# Shaping a minibinder for a TSR2 homolog

The target was a homolog of the pre-rRNA-processing protein TSR2 from Strongyloidea nematodes. Its site was mostly helical and rich in acidic residues, with exposed aromatic and aliphatic side chains among them.

Target sequence: MASETVYPQEWKQVVDRVIVSWSGYQLGVDFSSGGPETLAKDEWFKEVVAEYIFTARGLKAEDLEDWLNNVLYTEFNLILEDDSVYPTAVFFLEALGYV

Starting binder, 93 residues: SEAAIEARVKKAAADVAERLKGASSEEKRALRKAFYAFGREVEAEDAEAGRNVLRKYSRLLAEGRLSASSSSSSSSSSSAGESMFEENKRRRQ

Predicted complex (target, then binder):
Amino acid sequence: MASETVYPQEWKQVVDRVIVSWSGYQLGVDFSSGGPETLAKDEWFKEVVAEYIFTARGLKAEDLEDWLNNVLYTEFNLILEDDSVYPTAVFFLEALGYV
Amino acid sequence: SEAAIEARVKKAAADVAERLKGASSEEKRALRKAFYAFGREVEAEDAEAGRNVLRKYSRLLAEGRLSASSSSSSSSSSSAGESMFEENKRRRQ
Repeated sequence: MASETVYPQEWKQVVDRVIVSWSGYQLGVDFSSGGPETLAKDEWFKEVVAEYIFTARGLKAEDLEDWLNNVLYTEFNLILEDDSVYPTAVFFLEALGYV
Repeated sequence: SEAAIEARVKKAAADVAERLKGASSEEKRALRKAFYAFGREVEAEDAEAGRNVLRKYSRLLAEGRLSASSSSSSSSSSSAGESMFEENKRRRQ
């Protein structure tokens, strides 16, 4: 039943690479900002980002920025002050267009 | 009290939502950063109640532009204050 990855593996690989290269986010993971389960949250974050972006319709970069900030704040206790969330959201949406 | 915290957070979220109308991308980012800084102050006063209330209103504020994802708002009743990560972890069990 696996539900349910409604997204192709190619898209998941893109999402993983973007997140792994996202230095502000990775610094938060390195400091265990999400608490004792930070590493499990990191794996989950890659999955939920892939699913959300692939399945949302009409998603604009500002909307994705808002969603990412909410997840980072509520799950990782992480507020990125380097202004990287918006460019990362733009990059996800551009990359989605090539999958 | 949690009710007093909720009233403060609800008002702050509503003020941000109103100011987001017509705001530029940079202004929107600044408004959201200010809301998160306010949330840190609330959590410093009462970490558990503050976190629960802030999770609710932060999600509602973000969903104002993404409300087509209806299951998140419905699931708030099944796990008021529960994180998205914890909900997913239970489903994998």

All structures and outcomes here were computed, and none was measured. Each variant was built on and compared with the best design so far, called the baseline. Mutations always refer to the binder.

## The central and flanking contacts

The first variant changed Y to L at position 36, F to S at 85 and R to Y at 92. Y36 had rested against the target's N69, Y73 and I79, F85 had covered its E37, A40, K41 and W44, and R92 had paired with its E47. With these mutations, the binder was predicted to grip worse. No reliable pose emerged, perhaps because two broad aromatic contacts were removed at once.

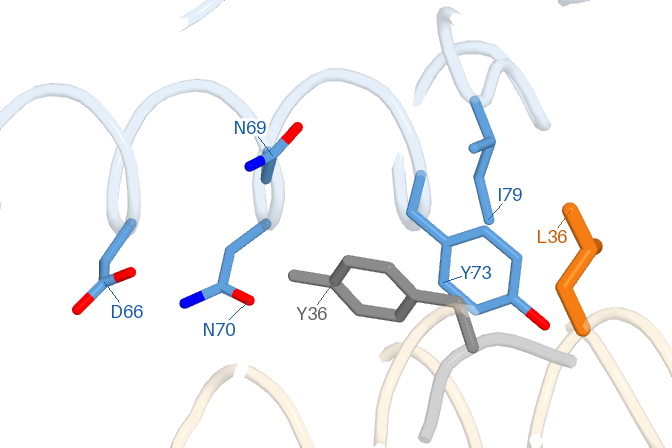
Y to L at position 36 near the target's N69, Y73 and I79, with the old side chain gray, the new one orange and target residues blue. The close-ups each come from a single predicted structure, whose polar contacts are dashed; the text goes by what most predictions agree on, which may be fewer bonds.

The next changed R to A at position 40, R to L at 65 and L to F at 66. R40 had touched the target's I79, while the two loop residues had no steady partner. The set was likely a setback. The binder's placement became uncertain, leaving the cause unresolved.

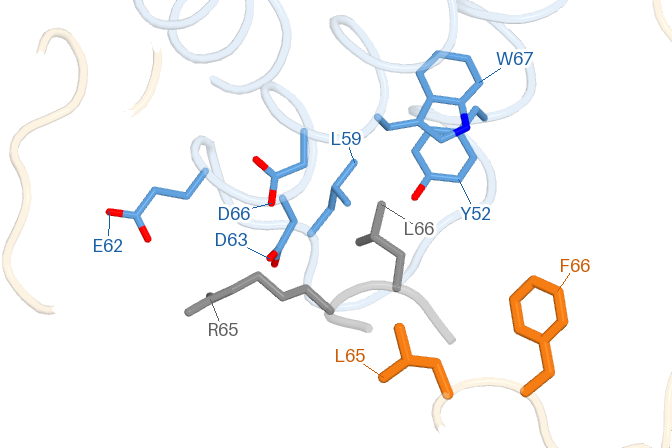
R to L at 65 and L to F at 66, overlaid on the earlier pose near the target's E62, D66 and W67.

Y to N at position 36 came with R to I at 40, replacing two residues that had met the target's I79. The pair made predicted binding weaker, with no dependable pose. Asparagine may have been too small and polar to replace the ring.

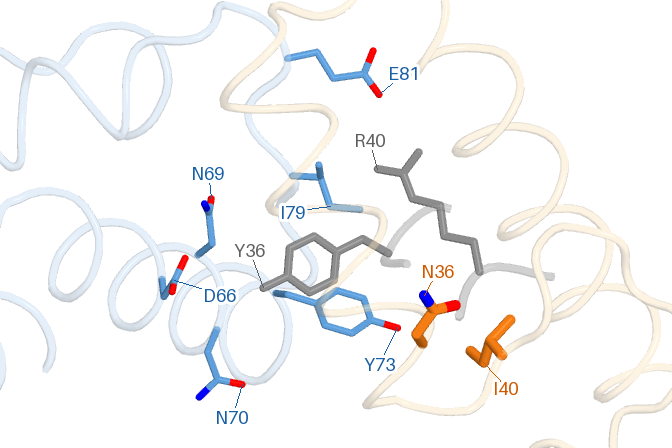
Y to N at 36 and R to I at 40, overlaid on the earlier pose near the target's Y73 and I79.

## Helix 4 and its partners across the interface

M to Q at position 84 altered a residue that lay against the target's W44 and made a backbone hydrogen bond to its E75. The modelled grip stayed about the same, and the baseline was retained. Glutamine preserved both contacts, probably because it has similar length and the bond needed no particular side chain.

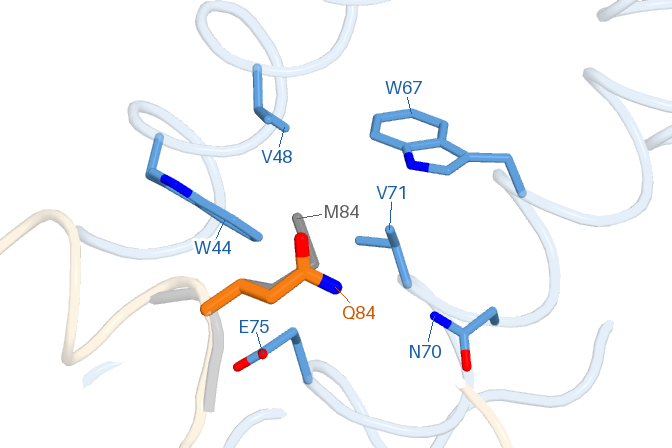
M to Q at 84 beside the target's W44 and E75.

E to A at position 86 was combined with N to W at 88. E86 had sat near the target's similarly charged E37, and N88 had touched its W44. This was likely a wash and was not kept. A86 had no steady contact, while W88 met the target's W44 and E47 and hydrogen-bonded to the latter. Binder R65 and R92 gained salt bridges to the target's D66 and E43. Why these gains brought no benefit was unclear.

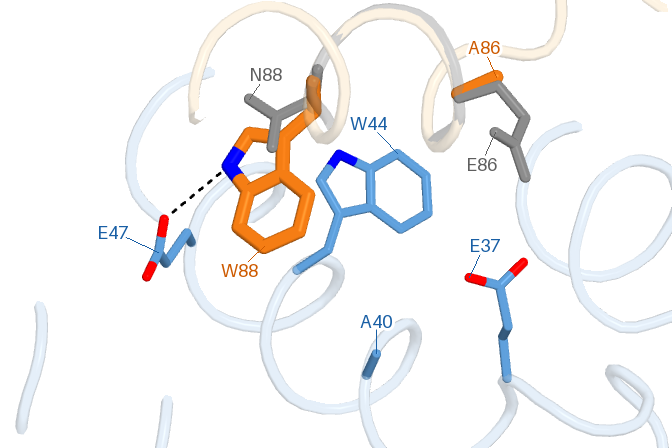
E to A at 86 and N to W at 88 near the target's E37, W44 and E47.

F to Y at position 85 added a hydroxyl to the ring covering the target's E37, A40, K41 and W44. It weakened predicted binding. The complex could not be modelled with confidence, so no contact explained the loss.

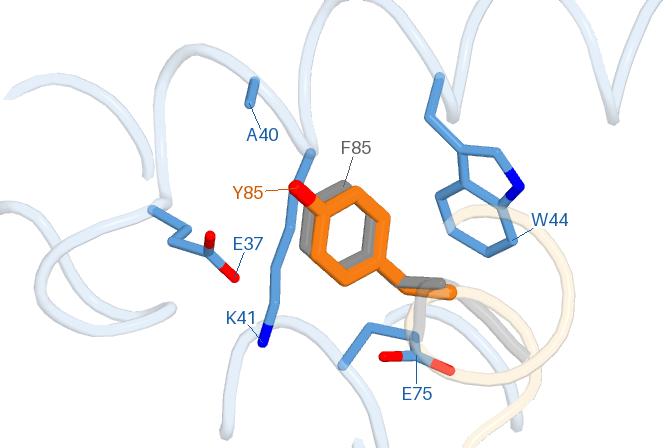
F to Y at 85 among the target's E37, A40, K41 and W44.

## Helix 2 and the surrounding interface

One variant changed R to E at position 29, Y to F at 36 and S to G at 58. R29 had grazed the target's E65 and Y86, Y36 had lain on its N69, Y73 and I79, and S58 had hydrogen-bonded to its N70. The binder was expected to grip worse, and its pose was unresolved. Added negative charge, a lost hydroxyl or a helix-loosening glycine could each have contributed.

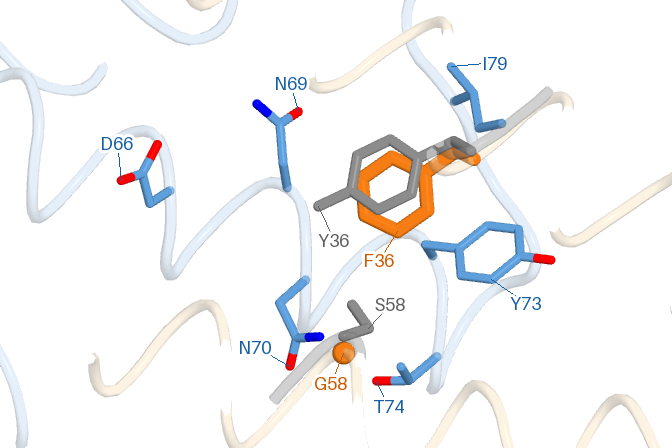
Y to F at 36 and S to G at 58 near the target's N69, N70, Y73 and I79.

S to Q at position 25 accompanied R to Q at 40. S25 had hydrogen-bonded to the target's E62, and R40 had leaned on its I79. The pair was likely a large improvement and became the baseline. Q25 packed against E62, while Q40 kept the I79 contact and hydrogen-bonded to the target's N77. Binder S58 also reached the target's Y73. Glutamine's amide may have suited that loop, although neither mutation was tested alone.

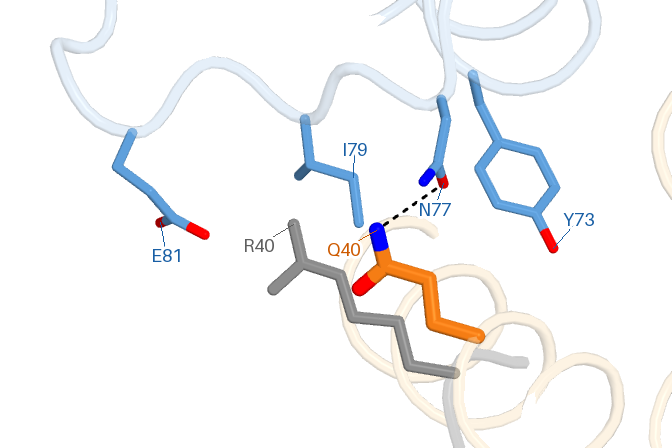
R to Q at 40 beside the target's N77 and I79.

Next came R to H at position 32, S to E at 83 and R to K at 92. The old residues had bonded to the target's D66, E75 and E47, respectively. Predicted binding became far weaker, without a trustworthy pose. Histidine probably could not maintain the salt bridge, and the new glutamate may have repelled E75.

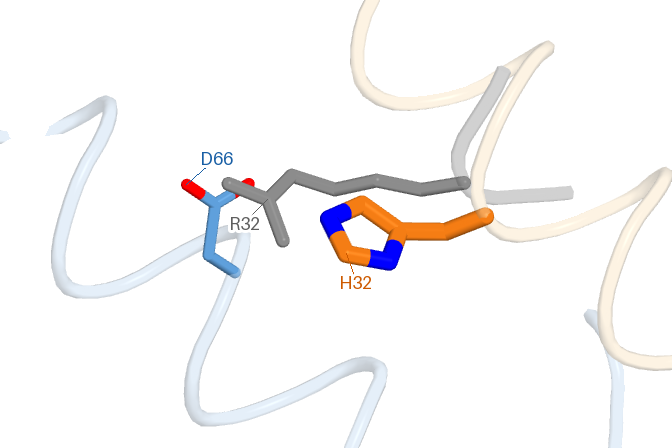
R to H at 32, overlaid on the earlier pose beside the target's D66.

A to D at position 37 was paired with E to H at 86. A37 had only brushed the target's I79, and E86 had faced its E37. With these mutations, the modelled grip was far worse. H86 hydrogen-bonded to the target's E37, and binder F85 gained a backbone bond to its E75, but D37 found no steady partner. Binder K33 lost its salt bridge to the target's D83, and Y36 lost contact with its I79. Aspartate may have been unwelcome beside this acidic loop.

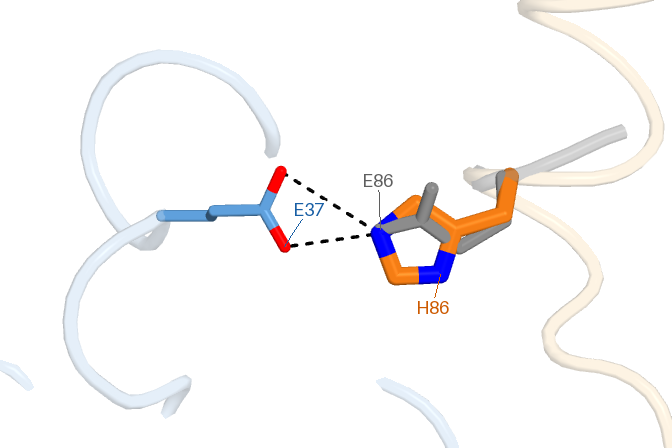
E to H at 86 beside the target's E37.

Q to S at position 25 and N to Y at 88 replaced residues touching the target's E62 and W44, respectively. This was likely a major setback. Yet S25 hydrogen-bonded to E62, binder K28 regained a salt bridge to it, and Y88 contacted W44 while bonding to the target's E47. These contacts did not explain the decline, though losing Q25 may have mattered.

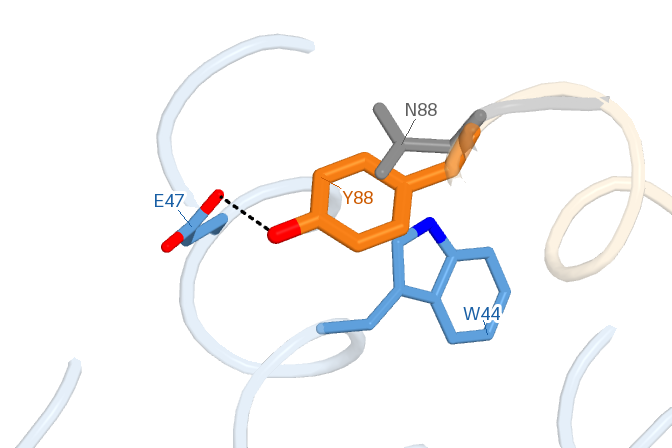
N to Y at 88 near the target's W44 and E47.

Another variant changed F to L at position 35, Q to R at 40 and R to L at 92. F35 had no regular target contact, Q40 had engaged the target's N77 and I79, and R92 had paired with its E47. The set made predicted binding much weaker and left the pose uncertain. Losing the Q40 hydrogen bond was one plausible cause.

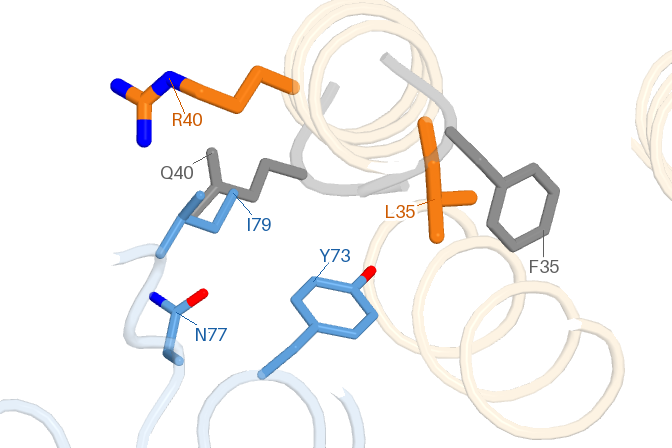
F to L at 35 and Q to R at 40, overlaid on the earlier pose near the target's N77 and I79.

R to L at position 32 came with Q to L at 40 and E to D at 43. R32 had paired with the target's D66, Q40 had met its N77 and I79, and binder E43 had skimmed its Y73 and N77. The binder was predicted to grip far worse, with no convincing placement. The leucines probably could not compensate for the polar bonds they removed.

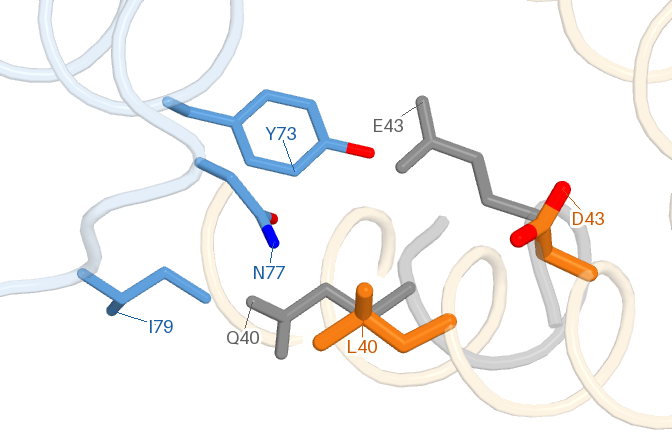
Q to L at 40 and E to D at 43, overlaid on the earlier pose near the target's Y73, N77 and I79.

A to R at position 37 joined F to Y at 85 and N to W at 88. A37 had grazed the target's I79, F85 had covered its E37, A40, K41 and W44, and N88 had touched its W44. The combination was likely a large improvement and became the baseline. R37 formed a salt bridge with the target's E81, Y85 added a hydrogen bond to its E37, and W88 spanned W44 and E47, bonding to the latter. Binder L54 also met the target's Y73. Y85 had fared worse alone and W88 had appeared in a neutral pair, so the gain may have depended on R37 or on the combined context.

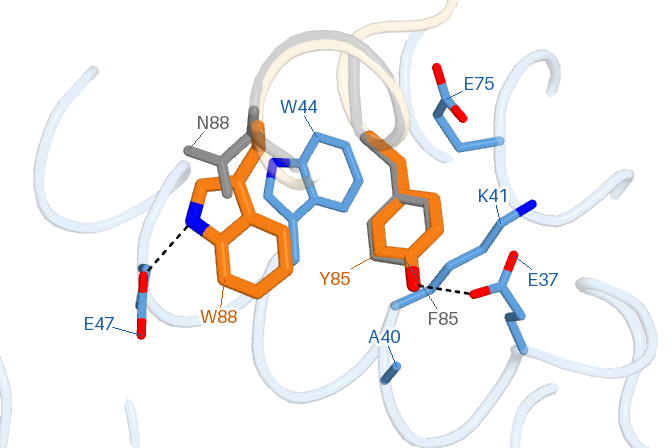
F to Y at 85 and N to W at 88 near the target's E37, W44 and E47.

R to Y at position 37 and L to W at 54 replaced the partners of the target's E81 and Y73, respectively. They made predicted binding far weaker, and no clear pose remained. Tyrosine could not form the salt bridge, and tryptophan may have crowded Y73.

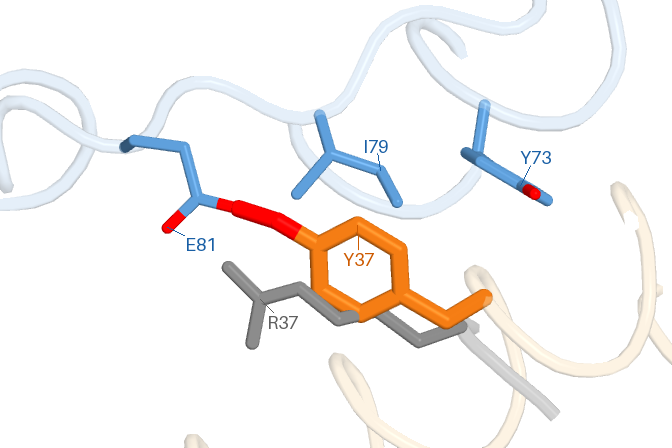
R to Y at 37 near the target's I79 and E81.

## Helix 3 and the target's N70 and Y73

R to Q at position 59 altered a residue with a backbone hydrogen bond to the target's N70. The expected grip was about the same, so the baseline stood. Q59 kept that bond and added another to N70, suggesting that arginine's charge was dispensable here.

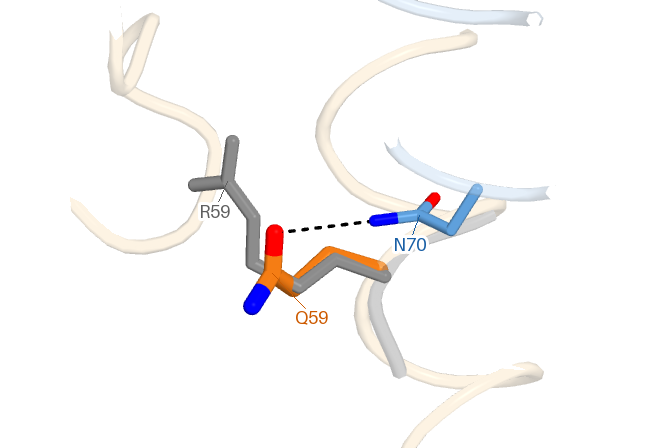
R to Q at 59 beside the target's N70.

A to L at position 62 enlarged a residue resting on the target's N70. It was likely an improvement and was carried forward. L62 reached the target's D66 and W67 as well as N70. Binder S58 switched to a backbone bond with N70, R59 lost its bond there, and K33 lost its salt bridge to the target's D83. The added packing apparently outweighed those losses.

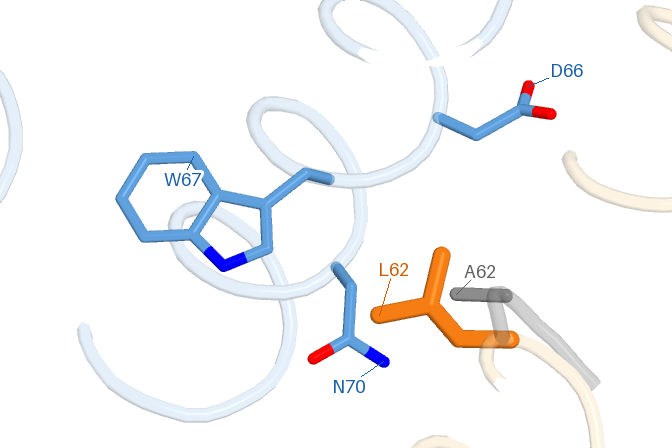
A to L at 62 against the target's D66, W67 and N70.

L to I at position 54 reshaped a residue lying against the target's Y73. It made predicted binding weaker and was not kept. I54 still touched Y73, so the contacts offered no explanation, although branching nearer the backbone may have fitted less well.

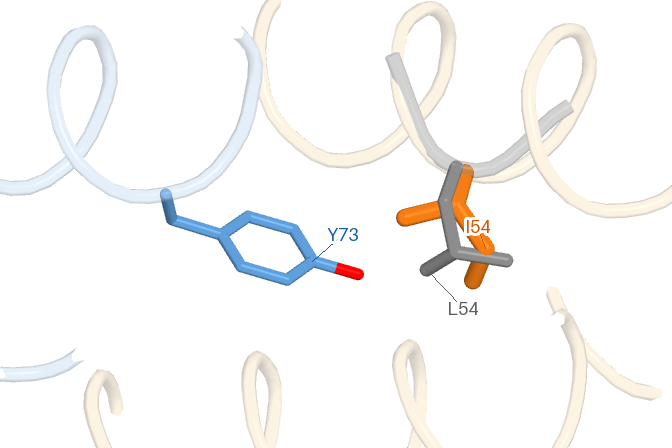
L to I at 54 beside the target's Y73.

## What the target favors

The best design carried Q25, R37, Q40, L62, Y85 and W88. It had a confidently modelled interface and was predicted to bind far better than the start.

Final sequence: SEAAIEARVKKAAADVAERLKGASQEEKRALRKAFYRFGQEVEAEDAEAGRNVLRKYSRLLLEGRLSASSSSSSSSSSSAGESMYEEWKRRRQ

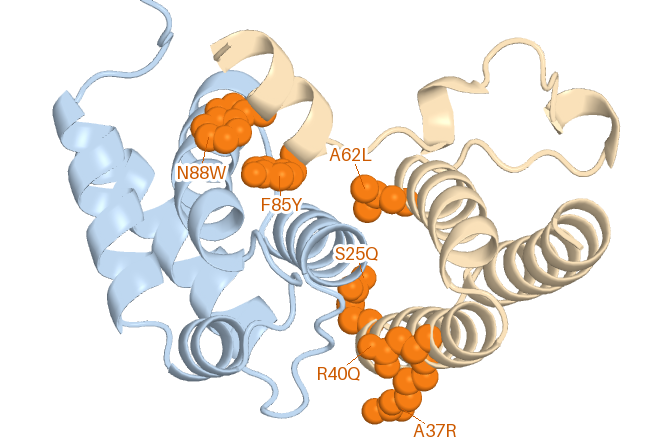
The final complex, with the target pale blue, the binder pale orange and side chains that differ from the start as orange spheres.

The predictions favored a binder that met the target's acids with positive charge: R29 at E65, R32 at D66, K33 and R37 at E81, R55 at E75 and K89 at E37. Neutral amides appeared to suit two other positions, with Q25 against the target's E62 and Q40 bonded to its N77.

Packing came from binder Y36 across the target's N69, N70, Y73 and I79, from L54 on its Y73, and from Y85 and W88 around its W44. Leucine at 62, reaching the target's W67, was the only gain isolated to one mutation. Positions 59 and 84 tolerated glutamine.

The predictions argued against isoleucine at 54 and against introducing Y85 alone into the starting design. Less certainly, since these mutations came in groups, they disfavored replacing Y36, R32 or Q40, or adding acidic residues at binder positions 29, 37 or 83.